Side-chain substitutions in a minibinder for FlgN

The target is the flagellar protein FlgN from Anaerolineae.

Target sequence: MSTLPIPMLEELKHILSGEIEDYRQLLFLTQHERAALQSGSLIELMATTQDKTHLLQQLTESSRSRQQIGTKLAETAKLPSEASLADLLPFCDETIGQTLNSLRQEFITLAQQLHSLNQENRLLLQTELARINATVNYLLPDISLSAGYSVQGAAAPSSPAPAAGNVLDCHI

Starting minibinder, 65 residues: MEKVMKKISKLIFKAGEMFSKNDFDKKTIKEIIKELEEILKDNPEFKVLYQVSEGIEILKGVLKI

Structure prediction before any mutation:
């Protein structure tokens, strides 16, 4: 029953260990994201988001590699190709299996922490976006007072110059 | 916008219940992932909430562990 090839299990362990380190870094960045949201620091938020995007790309690639090894191991164990790591554990060498189970448990803990913190940060971001929209509306109101200004005829704007698009219109 | 945010919040809450109970049903995880992906496809303006995309990737990882 413990027939899974040790070299493939060692490769799985290596990939999963690297993913766990990346998830730990993702958690650290997510905590920094909360601080940036709470302080209103757009520069720090943008930098943190860029770092998280890079990590997620790395995790997507690592996950594909782990899935490829997992599919081969599942085939060897005569399990469905969708078999999870938990489904593979009974077929592993006892020592490597204990290590893989510890890594699995650590992943679940990190996933739980990330899930909770991402939900909190999502709500903070919604609040920040609402505040930004209110500020834009205050500073750049849509003014339809041009009837009194001189739109009646051509007006224009001459106006303004416009940054407003070429001016011109930008404007508006 | 409020209706879509409510849908997202319900799905995230359901995922949180699985974490809280330490009870991960593969069928439920797959449905949550599918529904969140469809919401982002149908409402691309909500991609600014990148925490939802991160949550999808995390749930995909839980599904395979």
């Amino acid at each position: 029953m413990s027939t899974l090839p040790i070299p493939m299990l060692e490769e799985l362990k290596h990939i999963l260990s690297g993913e766990i380190e990346d998830y730990r870094q993702l958690l650290f960045l997510t905590q920094h994201e909360r601080a940036a949201l709470q302080s209103g620091s757009l520069i720090e938020l943008m930098a943190t988001t860029q770092d998280k995007t890079h990590l997620l790309q790395q995790l997507t690639e690592s996950s594909r590699s782990r899935q490829q090894i997992g599919t081969k191991l599942a085939e060897t164990a005569k399990l469905p190709s969708e078999a999870s790591l938990a489904d593979l554990l009974p077929f592993c060498d006892e020592t490597i299996g204990q290590t893989l189970n510890s890594l699995r448990q650590e992943f679940i803990t990190l996933a739980q922490q990330l899930h909770s913190l991402n939900q909190e940060n999502r709500l903070l971001l919604q609040t920040e976006l609402a505040r930004i929209n209110a500020t834009v509306n205050y500073l750049l109101p849509d003014i339809s007072l041009s009837a009194g200004y001189s739109v009646q005829g051509a007006a224009a704007p001459s106006s303004p110059a416009p940054a407003a698009g070429n001016v011109l219109d930008c404007h508006i | 916008m409020e209706k879509v945010m409510k849908k997202i919040s319900k799905l995230i809450f359901k995922a949180g219940e699985m974490f809280s109970k330490n009870d991960f049903d593969k069928k439920t995880i797959k449905e949550i992932i599918k529904e969140l992906e469809e919401i982002l496809k149908d409402n691309p303006e909500f991609k600014v909430l990148y925490q939802v995309s991160e949550g999808i990737e995390i749930l995909k990882g839980v599904l395979k562990i």

Every structure and effect described here is a prediction, and none comes from a binding measurement.

The first step is E54H. The binder's Glu54, on helix 4, forms a salt bridge with target Lys52, packs against Leu56 and hydrogen-bonds to Asn118. The predicted verdict is an impaired binder. No reliable pose emerges, perhaps because histidine lacks the negative charge that pairs with the lysine. The starting design remains the running best.

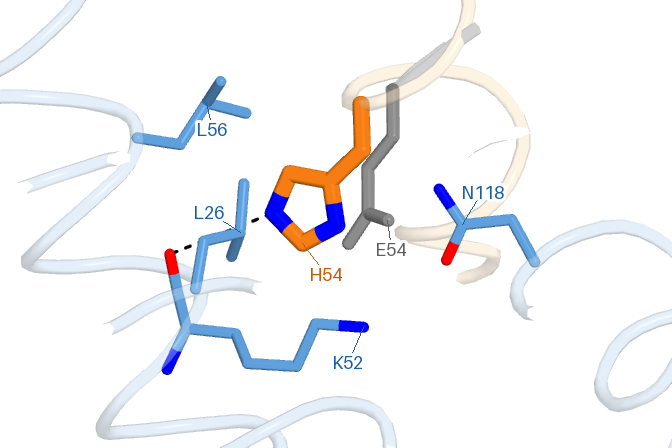
E54H beside target Lys52, Leu56 and Asn118, with the old side chain gray, the new one orange and target residues blue. The close-ups each come from a single predicted structure, whose polar contacts are dashed; the text goes by what most predictions agree on, which may be fewer bonds.

Next, F19Q replaces a ring on binder helix 1 that rests against target Ala111, Gln112 and His115. With it applied, predicted binding is sharply reduced. The variant cannot be placed with confidence and is dropped. A flexible, polar glutamine probably cannot cover this patch as a broad hydrophobic ring does.

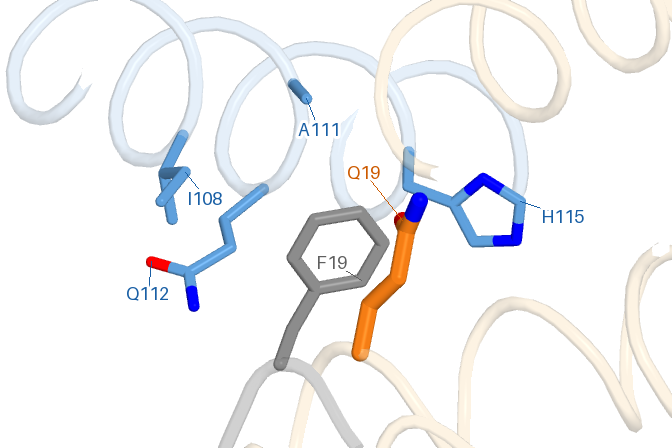
F19Q with target Ile108, Ala111, Gln112 and His115.

I12L changes a helix 1 residue whose backbone hydrogen-bonds to target His115. According to the structural model, it increases binding. Leucine keeps that bond and adds packing against target His115 and Arg122, likely because branching farther from the backbone improves its reach. This design becomes the running best.

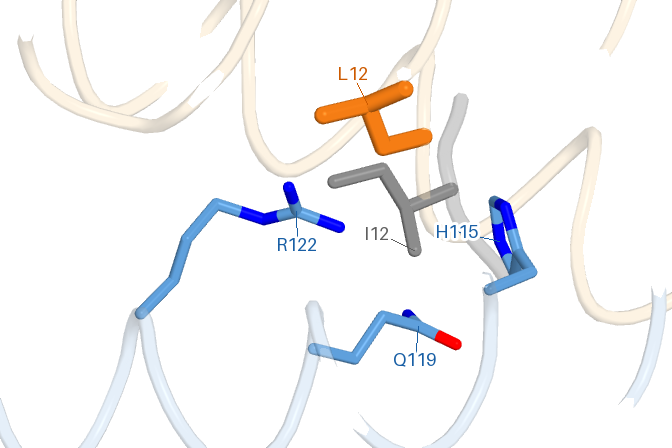
I12L with target His115, Gln119 and Arg122.

Y50A removes a ring from binder helix 4. In the running best, Tyr50 packs against target Arg122, Leu125 and Gln126, and hydrogen-bonds to Gln126 and, through a backbone bond, to Arg122. The computed verdict is a weaker binder, which is set aside. Alanine makes no lasting contact, and binder Gln51 loses its hydrogen bond to target Glu33. A methyl group seems too small to engage this surface.

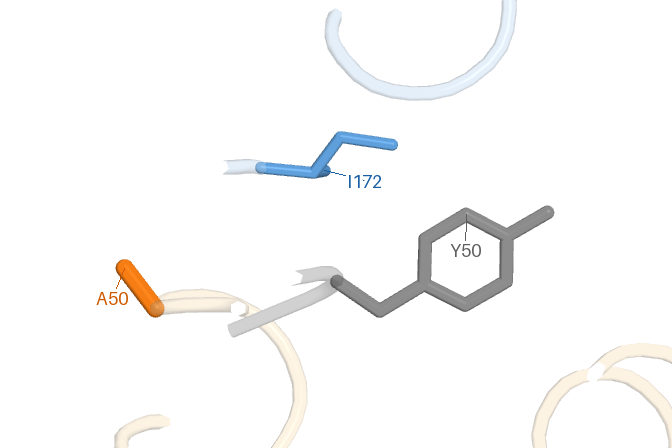
Y50A with target Ile172, the old binder overlaid on the new pose.

L12Y/A15S/F24W comes next. Binder Leu12 lies against target His115 and Arg122, Ala15 grazes His115, and the loop residue Phe24 packs on Ile108. With these applied, binding is presumably reduced, so the running best stands. All three new residues keep the same partners, leaving the decline unexplained by the contacts.

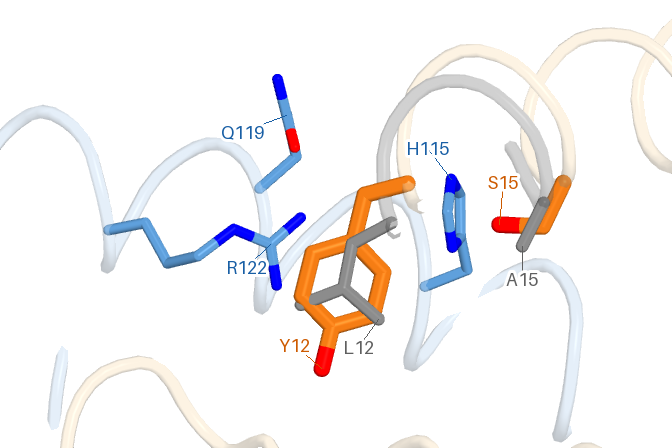
L12Y and A15S with target His115, Gln119 and Arg122.

E57N shortens a helix 4 side chain that packs against target Leu56 and Thr60 and hydrogen-bonds to the latter. In the model, it decreases binding and is not kept. Asparagine only brushes target Tyr23, Leu56, Leu59 and Thr60, suggesting it is too short to make glutamate's contacts.

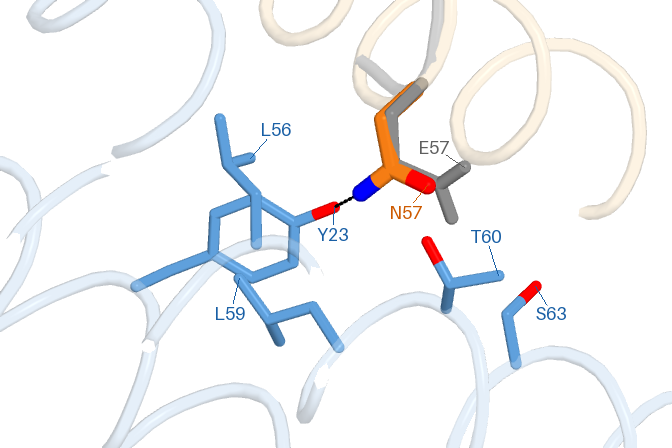
E57N with target Tyr23, Leu56, Leu59, Thr60 and Ser63.

F19Q is now tried on the design carrying Leu12, where Phe19 still covers target Ala111, Gln112 and His115. The predicted verdict is a severely impaired binder, also discarded. Again there is no dependable pose, so the added packing at position 12 apparently cannot make up for the ring.

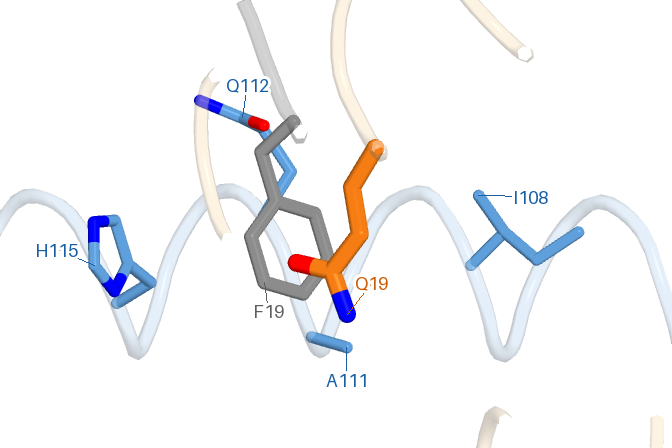
F19Q in the Leu12 design, with target Ile108, Ala111, Gln112 and His115.

In A15I/S53L/I58L, binder Ala15 and Ser53 start with only glancing contacts, to target His115 and Leu56 respectively, while Ile58 packs on Ala111 and Leu114. With these applied, expected binding falls, and none is retained. Ile15 packs on target His115 and Leu58 adds Tyr23, but Leu53 finds no stable partner. Binder Tyr50 also leaves target Arg122, Leu125 and Gln126 for Glu33 and Lys52. The cost cannot be assigned to any one substitution.

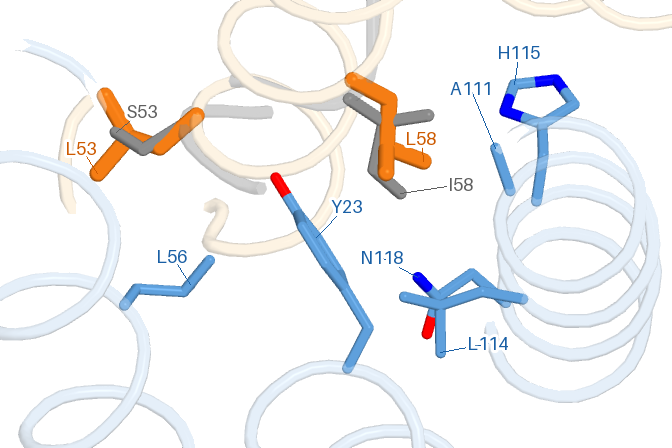
I58L and S53L with target Tyr23, Leu56, Ala111, Leu114 and Asn118.

G16A adds a methyl group on helix 1, where the binder's backbone hydrogen-bonds to target His115. According to the model, it greatly decreases binding and is rejected. The bond survives, and binder Tyr50 loses its packing on target Gln126, which hardly accounts for so large a drop. The helices may sit too close here to admit a side chain.

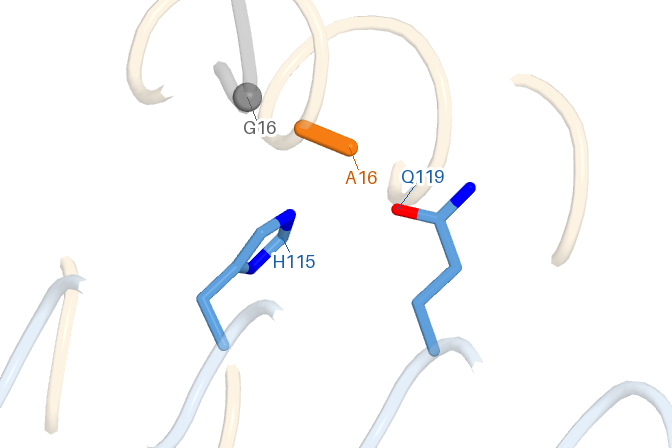
G16A with target His115 and Gln119.

Y50N puts a small amide in place of the ring lying on target Arg122, Leu125 and Gln126. The predicted verdict is a roughly equivalent binder, and the running best is unchanged. Asparagine hydrogen-bonds to target Thr53 and the backbone of Thr49, and packs on Leu56. These alternative contacts, which alanine did not make, plausibly offset the missing ring.

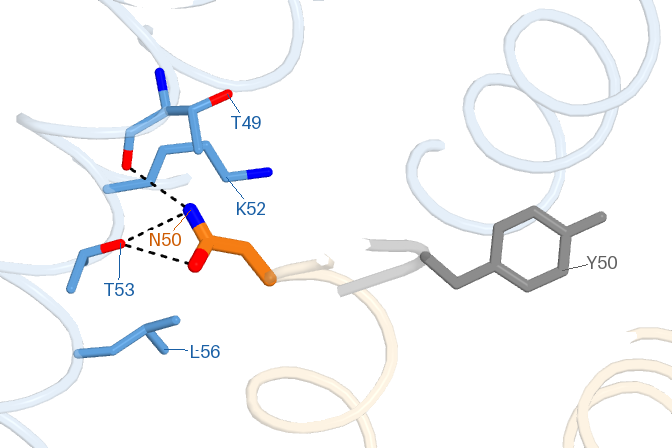
Y50N with target Thr49, Lys52, Thr53 and Leu56, the old binder overlaid on the new pose.

I65E changes the binder's last residue, which packs against target Arg104, Phe107 and Ile108 and makes backbone hydrogen bonds with Ala86 and Arg104. With it applied, binding is presumably much reduced. The pose becomes uncertain and the variant is dropped. Despite the nearby arginine, this largely hydrophobic site probably makes a poor home for a charge.

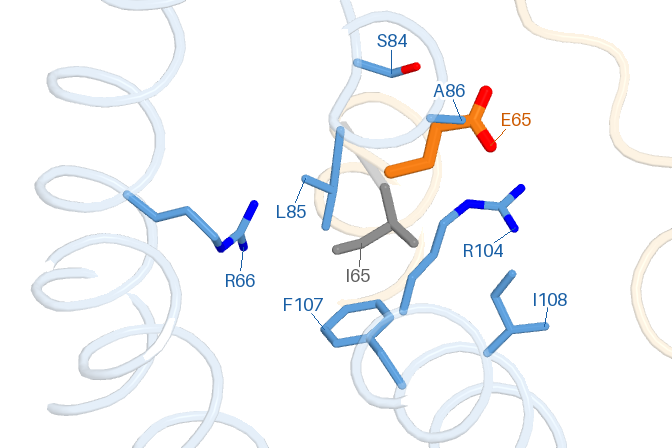
I65E overlaid on the earlier design's pose, with target Arg66, Arg104, Phe107 and Ile108.

The next step is F13Y/E54Y/I65R. Binder Phe13 skims target Gln119, Glu54 contacts Leu26, Lys52, Leu56 and Asn118, and Ile65 sits against Arg104, Phe107 and Ile108. According to the model, the combination strongly decreases binding, and it goes no further. There is no trustworthy pose to inspect. Another charge at position 65 is a plausible cause, but either tyrosine could contribute.

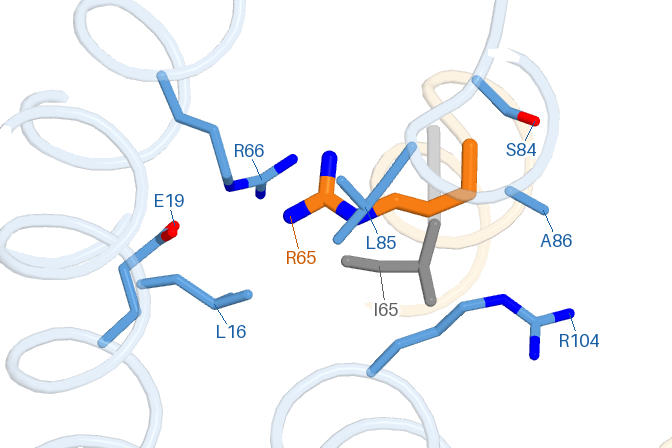
I65R overlaid on the earlier design's pose, with target Leu16, Glu19, Arg66 and Arg104.

L12H/E54V/K64E alters binder Leu12, against target His115 and Arg122; Glu54, paired with Lys52; and Lys64, which packs on Gln67 and bonds backbone to backbone with Leu85. The computed verdict is a comparable binder, so the running best stays. His12 loses target Arg122 and Val54 keeps only Leu56, while Glu64 gains a salt bridge to Arg66 and a hydrogen bond to Gln67. Binder Tyr50 moves to target Glu33 and Thr49. Gains and losses may cancel, and the salt bridge at position 54 appears dispensable in this combination.

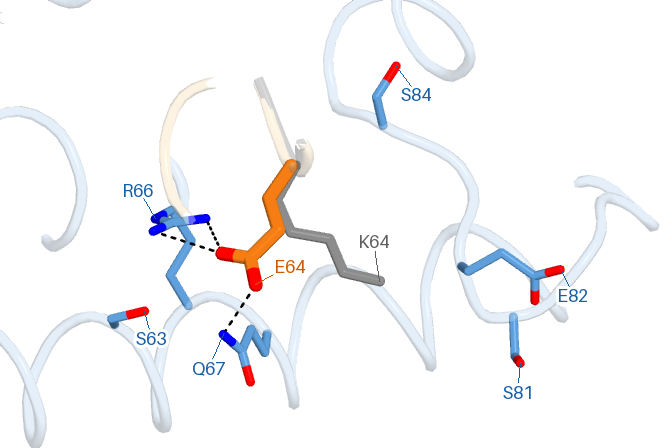
K64E with target Ser63, Arg66, Gln67 and Glu82.

F19H offers a different ring to target Ala111, Gln112 and His115, the partners of binder Phe19. With it applied, predicted binding drops steeply, and phenylalanine stays. As with glutamine, no convincing pose is found. Being aromatic seems insufficient when the ring is smaller and more polar.

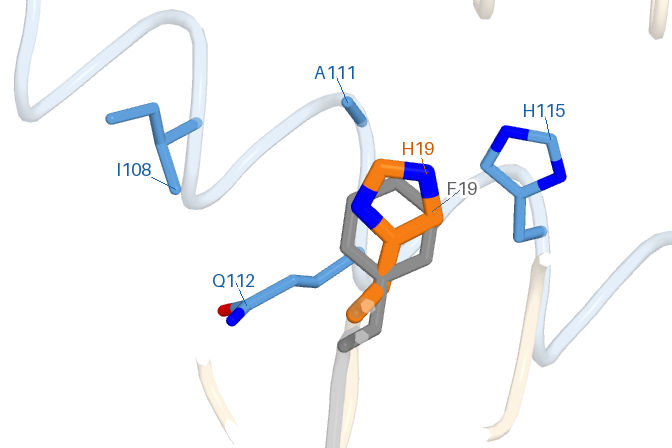
F19H with target Ile108, Ala111, Gln112 and His115.

G61L adds a side chain on helix 4, where glycine scarcely meets target Arg66 and Phe107. According to the structural model, it increases binding, giving a new running best. Leucine packs on target Tyr23 and Leu59, probably filling vacant hydrophobic space. The pose also shifts: binder Leu12, Val48 and Leu49 gain target Gln119, Leu129 and Gln126 respectively, while Tyr50 gives up Arg122 and Gln126, and Glu54 gives up Leu26.

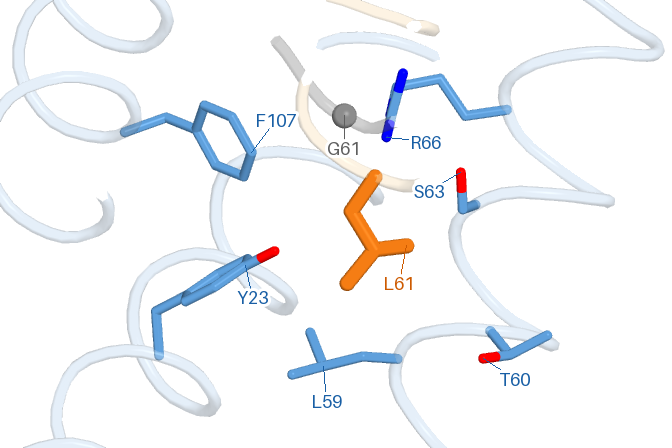
G61L with target Tyr23, Leu59, Arg66 and Phe107.

K26Q/Y50W/I65M follows. Binder Lys26, on helix 2, forms a salt bridge with target Asp87 and hydrogen-bonds to the Glu82 backbone. Tyr50 now hydrogen-bonds to target Glu33 and packs on it, Thr49 and Leu125, while Ile65 packs on Arg104 and Phe107. The predicted verdict is an improved binder, and all three carry forward. Gln26 merely grazes target Ser84, Trp50 trades Thr49 for Leu45, and Met65 adds packing on Arg66 and a backbone bond to Arg104. Binder Ile58 and Leu61 gain target Ala111 and Phe107 respectively, though Leu61 loses Leu59. Better nonpolar packing may outweigh the lost salt bridge, but no single substitution can be credited.

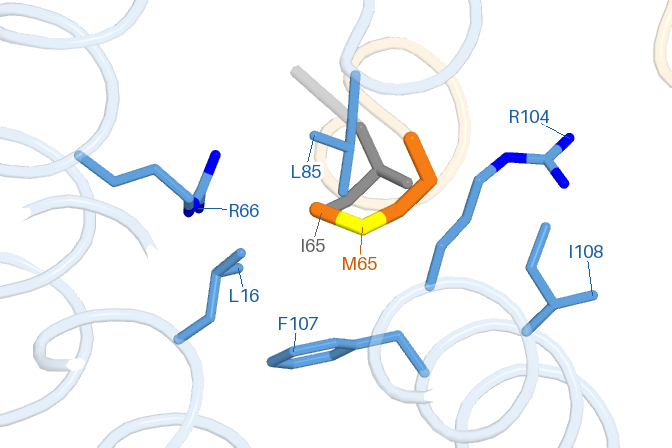
I65M with target Leu16, Arg66, Arg104, Phe107 and Ile108.

Q51F replaces a helix 4 amide that hydrogen-bonds to target Glu33 and packs among Asn118, Asn121 and Arg122. With it applied, binding is presumably far weaker, and it is not adopted. Phenylalanine retains only Arg122, and the pose shifts, separating binder Met5, Leu12 and Val48 from target Gln126, Arg122 and Leu129. A bulky ring that cannot donate a hydrogen bond likely fits this polar site poorly.

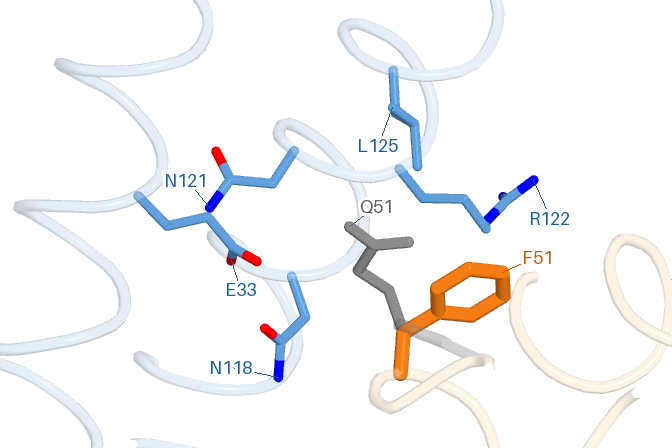
Q51F with target Glu33, Asn118, Asn121, Arg122 and Leu125.

The best design overall carries I12L/K26Q/Y50W/G61L/I65M. It is predicted to bind far better than the start, with a confidently modelled interface.

Final sequence: MEKVMKKISKLLFKAGEMFSKNDFDQKTIKEIIKELEEILKDNPEFKVLWQVSEGIEILKLVLKM

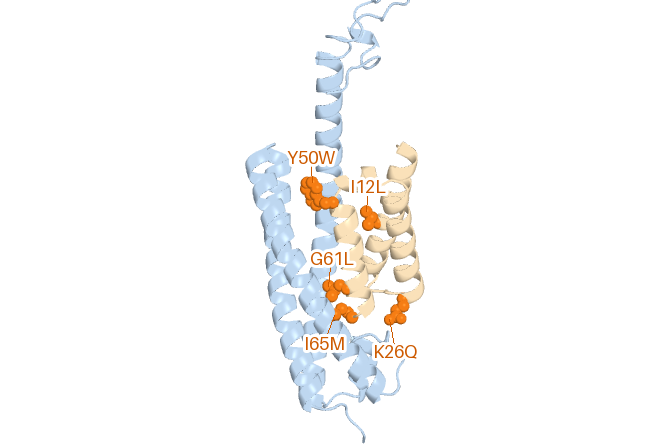
The final complex, with the target pale blue, the binder pale orange and side chains that differ from the start as orange spheres.

The predictions favor a binder that meets FlgN mainly through helices 1 and 4. On helix 1, they favor leucine at 12 against target His115, Gln119 and Arg122, glycine at 16, and phenylalanine at 19 over Ala111, Gln112 and His115. Toward the binder's end, they favor hydrophobic side chains: Ile58 on target Ala111 and Leu114, Leu61 on Tyr23 and Phe107, and methionine or isoleucine at 65 against Arg104 and Phe107, with backbone bonds to Leu85 and Ala86 holding the tail.

Earlier in helix 4, the model prefers polar residues, with Gln51 bonding to target Glu33 and Glu54 to Lys52 and Asn118, though valine at 54 is tolerated in one combination. Glutamate also beats asparagine at 57. Position 50 accepts an aromatic ring or a hydrogen-bonding asparagine, but fares worse as alanine. The predictions argue most strongly against a polar residue at 19, even a methyl at 16, phenylalanine at 51 and a charged side chain at 65.